Nanobody substitutions against a UPF0033 domain protein

The target is a UPF0033 domain-containing protein from Sulfolobales.

Target sequence: MQVLDLTTEECPIPFMKSFATLIKMKNGEQLEVITSDPKCYDMLLEGAKTLQQKVLDSYKKEGKYYVIFERVENRAEKIESTC

Starting nanobody, numbered sequentially along the chain: QVQLVESGGGLVQAGGSLRLSCAVSGRTSSLIAIGWFRQAPGKEREFVAGIFEFTGYEYVADSAKGRFTISRDNAKNSVYLQMDSLKPEDTALYYCAALTVFGLEYYESEGGYDYWGQGTQVTVSS

Folding the sequences together gives this model.
């Protein structure tokens, strides 16, 4: 499982880095993201819904926010060459 | 295929206001954000403002903060750039552009945006 500790980053950086990393991962690989900003936590959860990625767990602990993603390769993400 | 059409440009006196519109069609599931860029004669294209499609989170360049506001109208599939307190320095060709998840790391750079409109001219007279 890959871990991104983004607790020192301001919005929207945690959102940007998290999904840029996640889309490069193989199907079924897991990514843990840690942020200190509740707005970024909300963005992470909404982003997963929009991009159809799986959230295995999400929680607050000791002033930090944790989101565990599982990469789901979506057929619509592939660029199909048509002539 | 994503298509972008800008409108609302024109001639306005310094201190005036304009609202630019970007009509977006052909949306895909990978489309993340719509951004506005501008290019003055002899200068490089620069980021002005953007809005994330699914969260509504707005991001604005320092040069535009306090003067420009970005918004969207989901019913009309449109994104708007409200420009207030316009200055002659704001004279430029304004483009809207679409960011996909694959360009996400470059959300404030033209290199991150894969789809572009034709541009609408804004001219601010002193």
């Amino acid at each position: 499982m890959q871990v991104l500790d983004l607790t020192t980053e301001e919005c929207p950086i945690p959102f940007m880095k998290s999904f840029a990393t996640l889309i490069k991962m193989k199907n079924g690989e897991q990514l843990e993201v840690i942020t200190s900003d509740p707005k970024c936590y909300d963005m992470l959860l909404e982003g997963a819904k929009t991009l159809q990625q799986k959230v295995l767990d999400s929680y607050k602990k000791e002033g930090k926010y944790y989101v565990i993603f599982e990469r789901v390769e979506n057929r619509a993400e592939k660029i199909e060459s048509t002539c | 295929q994503v298509q972008l059409v800008e409108s609302g440009g024109g001639l306005v006196q310094a201190g005036g206001s304009l609202r630019l519109s970007c009509a977006v069609s052909g949306r895909t599931s990978s489309l993340i954000a719509i951004g506005w860029f501008r290019q003055a004669p002899g200068k490089e294209r620069e980021f002005v403002a953007g809005i994330f499609e699914f969260t509504g989170y707005e991001y604005v360049a320092d040069s535009a903060k306090g003067r420009f506001t970005i918004s969207r109208d989901n019913a009309k599939n449109s994104v708007y750039l409200q420009m207030d307190s316009l200055k002659p320095e704001d004279t430029a060709l304004y483009y809207c552009a679409a960011l996909t998840v694959f360009g996400l790391e470059y959300y404030e750079s033209e290199g991150g945006y894969d789809y572009w409109g034709q541009g609408t001219q804004v001219t601010v007279s002193s």

Every structure and binding effect described here is computed rather than measured.

1. What does Y107F do in the binder's CDR3? Prediction: computed binding is essentially unchanged, and the starting nanobody remains the template, the design on which candidates are built. The template has no reliable placement on the target, so its contacts are unknown. Phe107 keeps the aromatic ring, drops the hydroxyl and rests against target Met16. This is a reasonable nonpolar pairing, but it brings no clear gain.

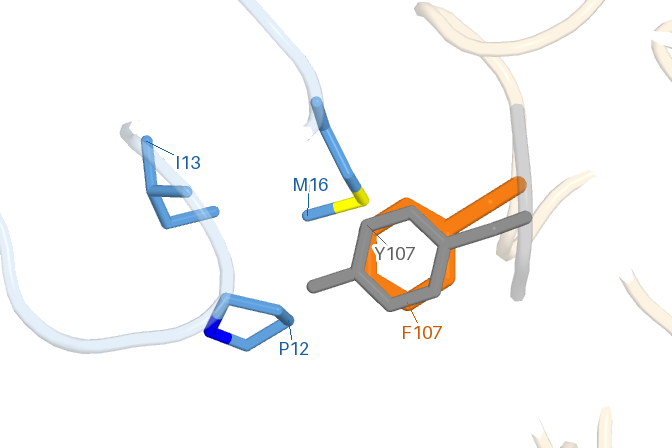
Y107F near target Pro12, Ile13 and Met16, with the old side chain in gray, the new one in orange and target residues in blue. In every panel, a dashed line is a polar contact in that particular model; the description keeps to bonds found in a majority of the models.

2. How does S29T/I32Q/E105Y fare? Prediction: this candidate is expected to bind more weakly and is set aside. In CDR1 it adds a methyl group at position 29 and makes position 32 polar, while in CDR3 an aromatic ring replaces a negative charge. It settles into no dependable pose, so contacts cannot explain the loss.

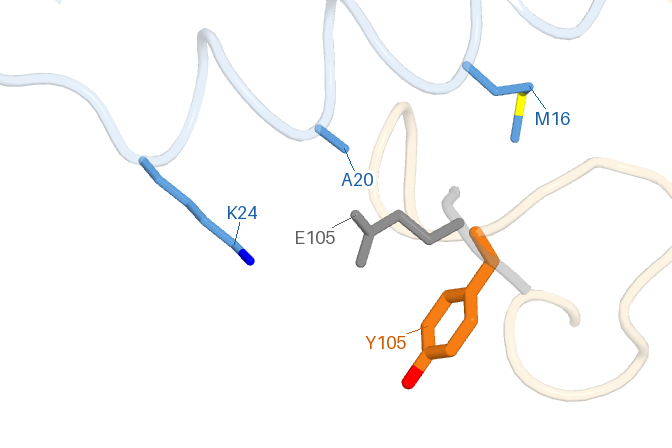
E105Y with target Met16, Ala20 and Lys24.

3. What follows from T55I/L104R/Y107R? Prediction: computed binding goes down, and the template stays. Position 55 in CDR2 becomes nonpolar, and CDR3 exchanges a leucine and a tyrosine for positively charged arginines. Losing hydrophobic surface on that loop may be costly, but the placement is too uncertain to show it.

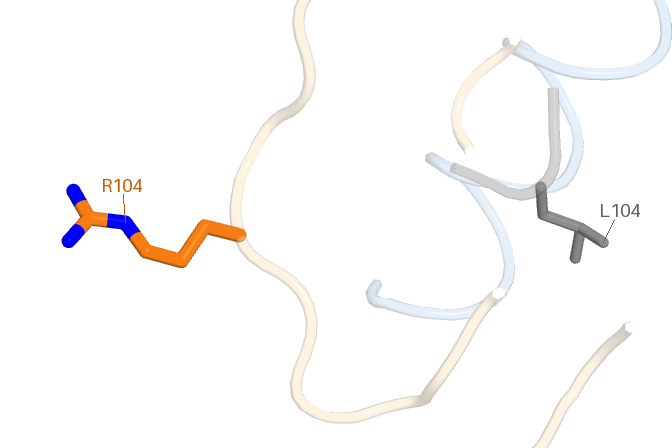
L104R, with the old binder laid onto the new pose and no target residue near enough to draw.

4. What is the effect of S29I/L104Y/Y107Q? Prediction: the combination is predicted to be harmful and is dropped. CDR1 gains a branched hydrophobic group, position 104 a bulky ring, and position 107 a polar amide in place of its ring. With no trustworthy pose, the cause remains open.

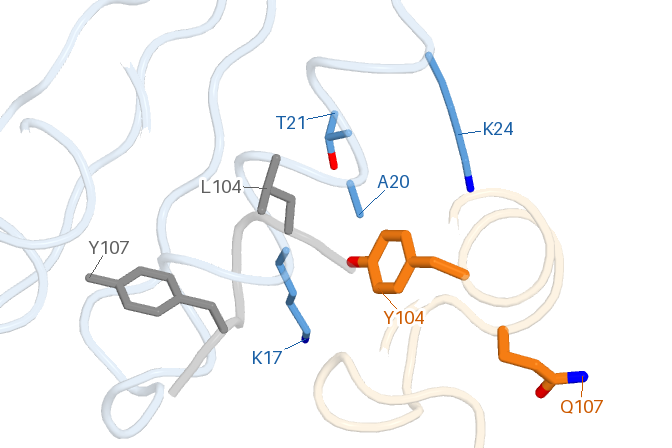
L104Y/Y107Q near target Lys17, Ala20, Thr21 and Lys24, with the old binder laid onto the new pose.

5. How does S29T/I32L/F102M compare with the template? Prediction: it is expected to be harmless but offers no clear benefit, so it is not kept. In CDR1, Leu32 meets target Leu51 and Thr29 grazes target Thr50 and Ala76. In CDR3, the flexible Met102 that replaces an aromatic ring only brushes target Ile23 and Glu77. Such light contacts may add too little to matter.

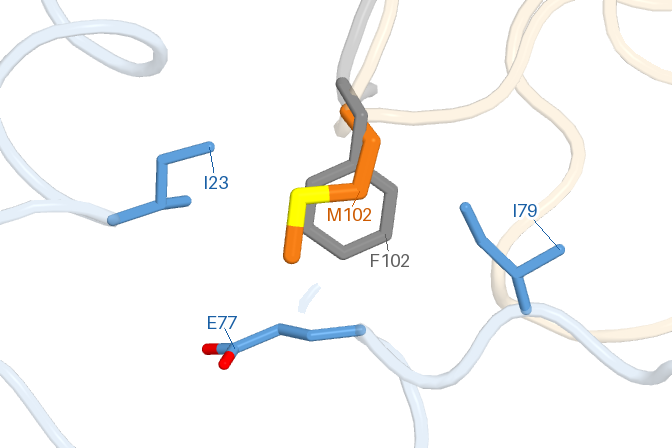
F102M with target Ile23, Glu77 and Ile79.

6. What happens with Y57R/L104N/Y107F? Prediction: modelled binding is reduced, and the template stands. There are no reliable contacts to interpret. Since Y107F alone is neutral, suspicion falls on the new charge at CDR2 position 57, the polar amide replacing Leu104, or both.

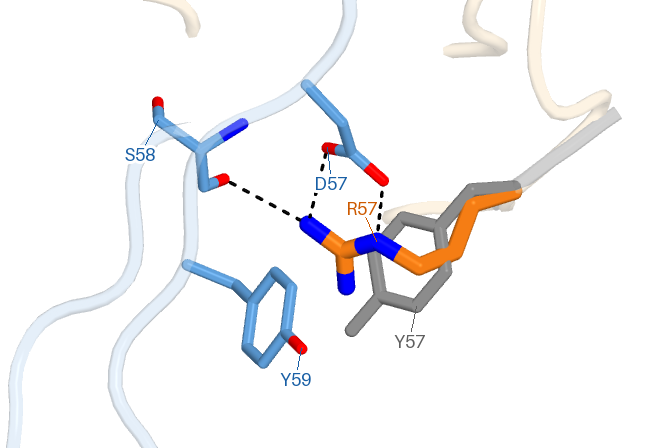
Y57R near target Asp57, Ser58 and Tyr59, with the old binder superimposed on the new pose.

7. What does Y57F do on its own? Prediction: computed binding stays about level, and the substitution is not carried forward. Binder Phe57 lies against target Cys11, Pro12, Lys39 and Met43, all of which offer nonpolar atoms to a ring. The tyrosine hydroxyl appears dispensable in this template.

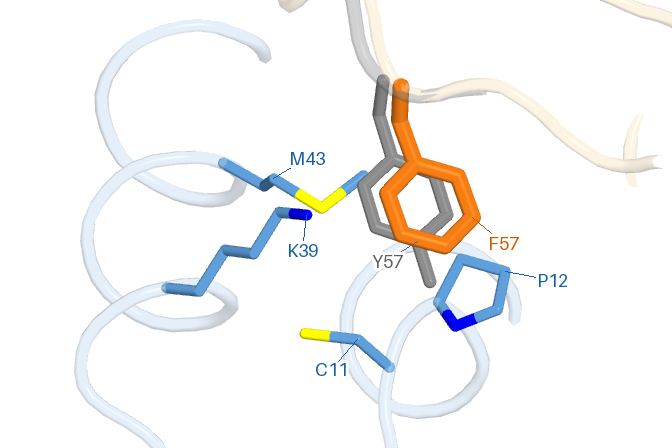
Y57F with target Cys11, Pro12, Lys39 and Met43.

8. What does E105Y do on its own? Prediction: it is expected to diminish binding and is left behind. Neither version has a dependable pose, but the isolated substitution suggests that this CDR3 position suits an acidic side chain better than a large neutral ring. It may also account for some of the loss in candidate 2.

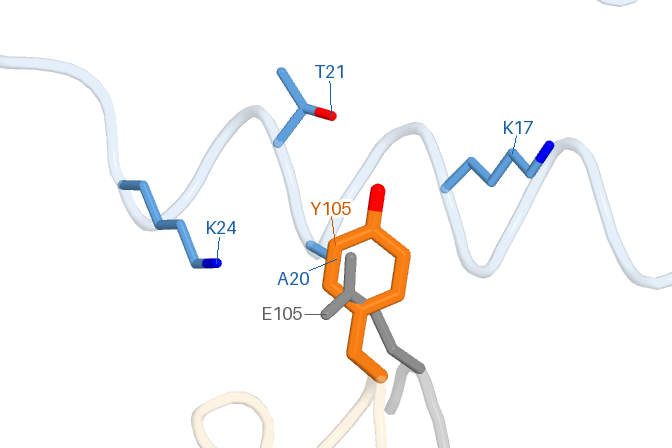
E105Y with target Lys17, Ala20, Thr21 and Lys24.

9. How does F54D in CDR2 fare? Prediction: modelled binding is about the same, and the template is retained. Exchanging a hydrophobic ring for a short carboxylate is a drastic chemical change, yet the placement is uncertain before and after. Phe54 may simply contribute little to the starting nanobody.

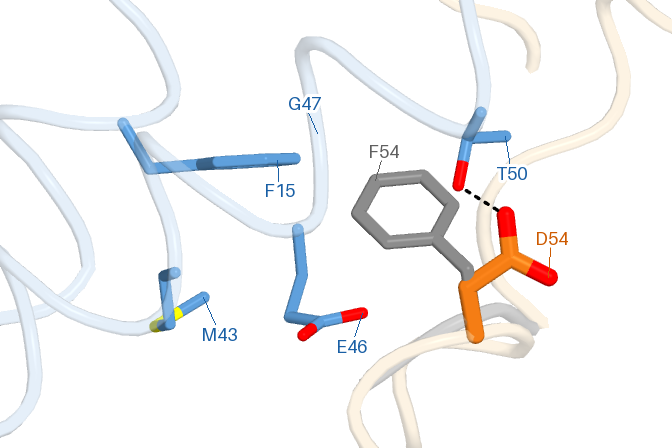
F54D with target Phe15, Met43, Glu46, Gly47 and Thr50.

10. What comes of S30I/F54M/T55I? Prediction: this candidate is expected to bind far more tightly, and it becomes the template. A well-defined pose replaces the uncertain one. Ile30 in CDR1 sits against target Thr50 and Ala76. In CDR2, Met54 reaches target Phe15 and Thr50, while Ile55 meets target Met43 and Glu46. Replacing small hydroxyl-bearing residues with isoleucines plausibly buries more nonpolar surface, and methionine may adapt to the target's helices more readily than a rigid ring. The substitutions arrive together, so the credit belongs to the set.

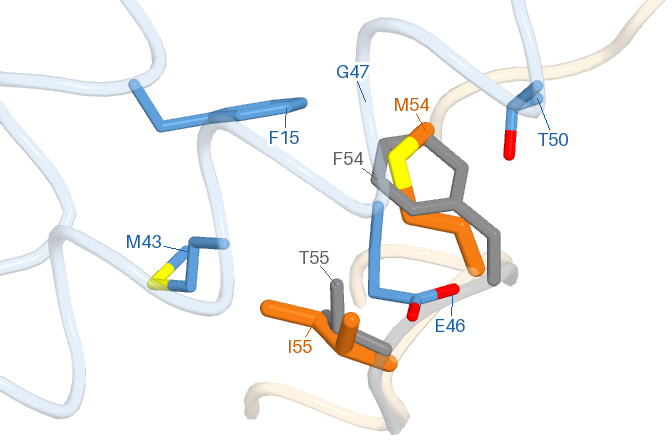
F54M/T55I with target Phe15, Met43, Glu46, Gly47 and Thr50.

11. How does this template respond to T28R/I32F/F52K? Prediction: computed binding falls sharply, and the candidate is discarded. In the template, binder Thr28 hydrogen-bonds to target Glu80, Ile32 contacts target Phe15 and Leu51, and Phe52 in CDR2 lies against target Pro12 and Phe15. The candidate no longer has a reliable pose. A charged lysine on that hydrophobic patch is a plausible cause, though crowding by Phe32 or loss of the threonine's hydrogen bond could also contribute.

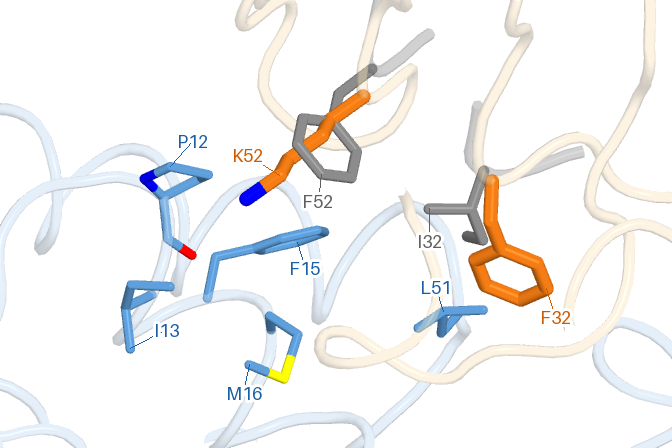
I32F/F52K near target Pro12, Ile13, Phe15, Met16 and Leu51, with the candidate laid onto the template's pose.

12. What is the effect of L104V in CDR3? Prediction: it is expected to be harmful, so Leu104 stays. The leucine engages target Phe15 and Met16, whereas valine, a carbon shorter, only skims Met16. The pose shifts, and binder Ile32 loses target Phe15 and Leu51 while Ile30 trades target Ala76 for Glu80. New contacts from binder Phe52 and Ile55 evidently do not compensate. Valine seems to lack the reach this site needs.

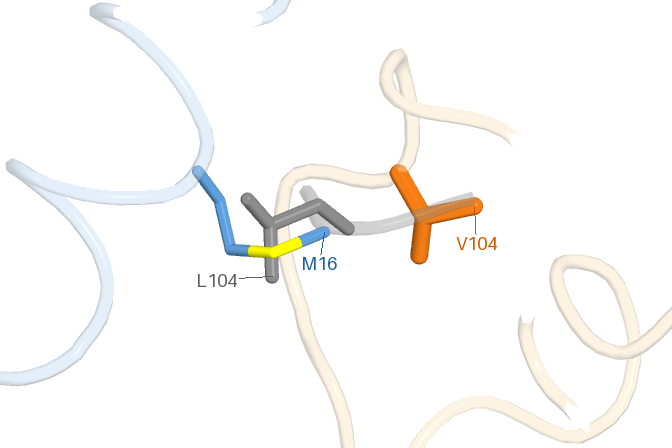
L104V beside target Met16, with the old binder laid onto the new pose.

13. What is the effect of I30L in CDR1? Prediction: it is expected to be helpful and enters the template. Ile30 contacts target Thr50 and Ala76, while Leu30, the same size but branched farther from the backbone, lies along target Ala76, Glu77 and Glu80. Binder Tyr115 gains a hydrogen bond to target Glu80 as Ser29 loses its bond to that residue's backbone, and binder Ile55 takes over from Met54 against target Phe15. Since hydrophobicity hardly changes, the gain probably reflects shape and these nearby adjustments.

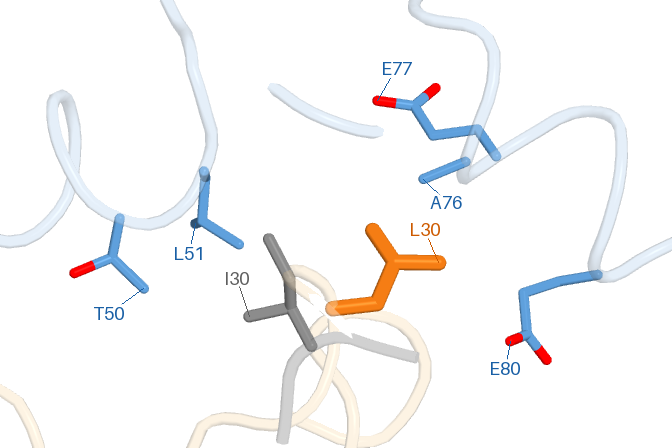
I30L with target Thr50, Leu51, Ala76, Glu77 and Glu80.

14. What happens with L30S/I55G/T100S? Prediction: modelled binding is greatly reduced, and the template stays. Serine removes the nonpolar bulk that binder Leu30 places against target Ala76, Glu77 and Glu80. Glycine deletes the side chain with which Ile55 meets target Phe15, Met43 and Glu46, and the candidate's placement becomes uncertain. Thr100 in CDR3 has no consistent target contact, so the other substitutions are the likelier causes, although an effect on loop shape is possible.

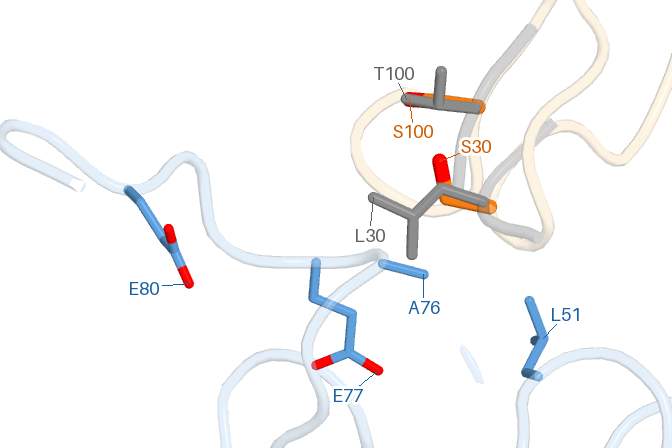
L30S/T100S with target Leu51, Ala76, Glu77 and Glu80.

15. How does T28G/V101L/L104F fare? Prediction: it is expected to bind much more weakly and is not kept. Binder position 28 only grazes target Glu80 before and after. In CDR3, Leu101 keeps the valine's contacts with target Ile23 and Leu51 and adds Glu77. Phe104 keeps target Phe15, Met16 and Phe19 and adds Ala20 and Leu51. However, the pose moves, separating binder Leu30 from target Glu80, Phe52 from target Pro12, and Phe102 from target Glu77. The larger side chains may wedge the rest of the interface out of position, and glycine may loosen CDR1. Touching more residues locally does not ensure a better overall fit.

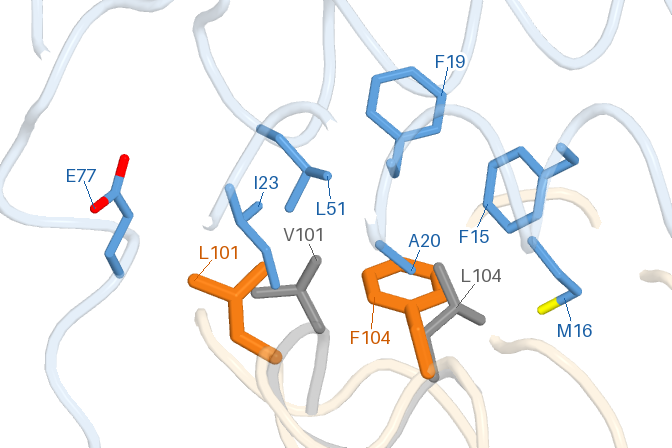
V101L/L104F with target Phe15, Met16, Phe19, Ala20, Ile23, Leu51 and Glu77.

16. What follows from S29T/L30I/L104I? Prediction: computed binding goes up, and this candidate becomes the template. Where binder Ser29 makes only glancing contacts, Thr29 hydrogen-bonds to the backbone of target Lys78. Ile30 leaves target Glu77 and Glu80 to nestle among Thr50, Leu51, Gln52 and Ala76, forming a backbone-to-backbone hydrogen bond with Ala76. Ile104 retains target Phe15 and Met16 and exchanges Phe19 for Ala20. In the shifted pose, binder Phe52 and Tyr57 gain target Met16, and Met54 regains target Phe15. In return, Phe52 leaves target Pro12, Ile55 leaves target Glu46, and Tyr57 loses a hydrogen bond to the backbone of target Cys11. Better anchoring of CDR1 may explain the gain, but no substitution is isolated, so this does not show that isoleucine itself beats leucine at position 30.

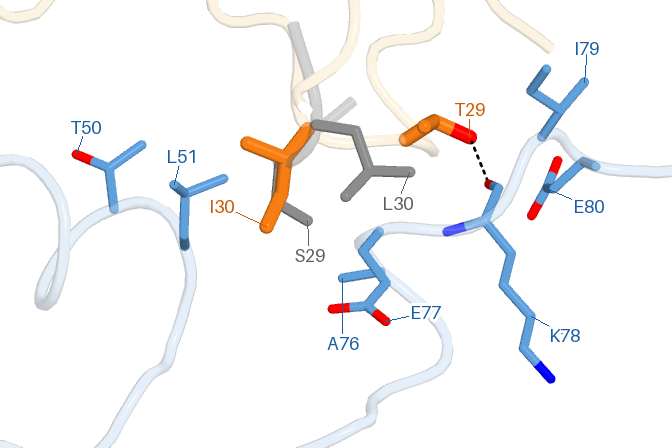
S29T/L30I with target Thr50, Leu51 and Ala76 through Glu80.

17. What comes of I30S/V101L/F102R? Prediction: the set is expected to diminish binding greatly, and the template stands. Binder Ser30 touches target Ile79 but gives up the isoleucine's packing and backbone hydrogen bond. Leu101 adds target Phe19 to Ile23 and Leu51, while Arg102 merely brushes target Ile23, where Phe102 rests against both Ile23 and Glu77. The pose shifts and, despite some new CDR2 contacts, binder Thr29 loses its bond to target Lys78, Tyr57 loses target Met16, and Asp114 loses target Ile79. Reduced nonpolar packing at positions 30 and 102 is a plausible cause, though the larger residue at 101 may share the blame.

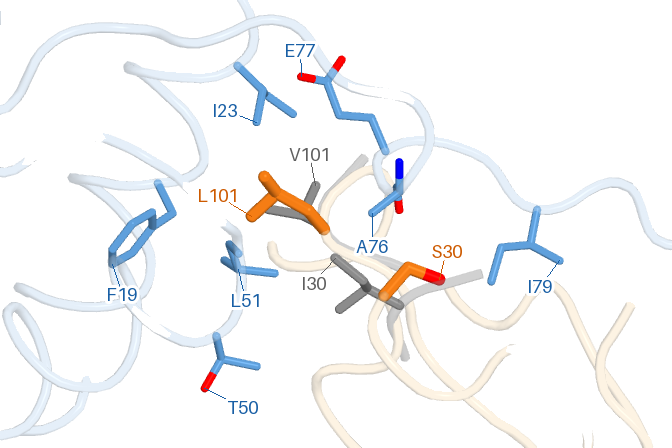
I30S/V101L with target Phe19, Ile23, Thr50, Leu51, Ala76, Glu77 and Ile79.

The best design overall is candidate 16, which differs from the start by S29T/S30I/F54M/T55I/L104I and is predicted to bind far more tightly, with a confidently modelled interface.

Final sequence: QVQLVESGGGLVQAGGSLRLSCAVSGRTTILIAIGWFRQAPGKEREFVAGIFEMIGYEYVADSAKGRFTISRDNAKNSVYLQMDSLKPEDTALYYCAALTVFGIEYYESEGGYDYWGQGTQVTVSS

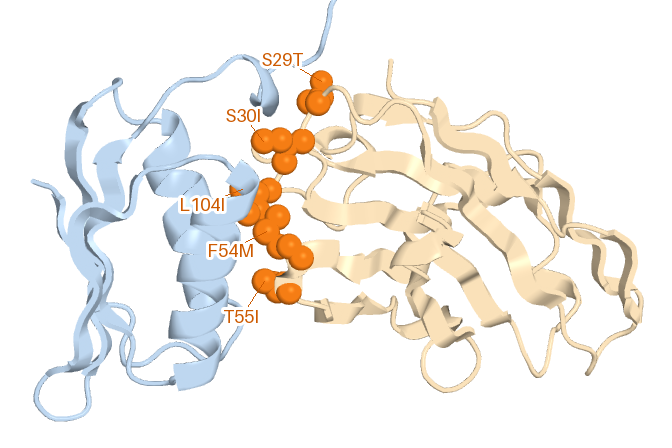
The whole final complex, with the target in pale blue, the binder in pale orange and side chains that differ from the start as orange spheres.

The predictions favor a binder that covers the target's nonpolar helical surface around Phe15, Met16, Ile23, Met43 and Leu51 with closely fitting hydrophobic side chains. In CDR1, they favor isoleucine or leucine at position 30, beside Thr28 and Thr29, which hydrogen-bond to target Glu80 and the Lys78 backbone, respectively. In CDR2, they favor Met54 and Ile55 around target Phe15, Thr50 and Met43, flanked by the rings of Phe52 and Tyr57 against target Met16.

In CDR3, the favored arrangement places compact Val101 and aromatic Phe102 against target Ile23, and leucine or isoleucine at position 104 against target Phe15 and Met16. Binder Glu105 forms a salt bridge with target Lys24, which suggests why an acid suits that position. Binder Tyr107 and Asp114 add contacts with target Met16 and Ile79, respectively.

The clearest substitutions to avoid are L104V and E105Y, each predicted to be harmful alone. Evidence from combinations also argues, less directly, against serine at binder position 30, lysine at 52, glycine at 55, leucine at 101, arginine at 102, and polar, charged or aromatic residues at 104.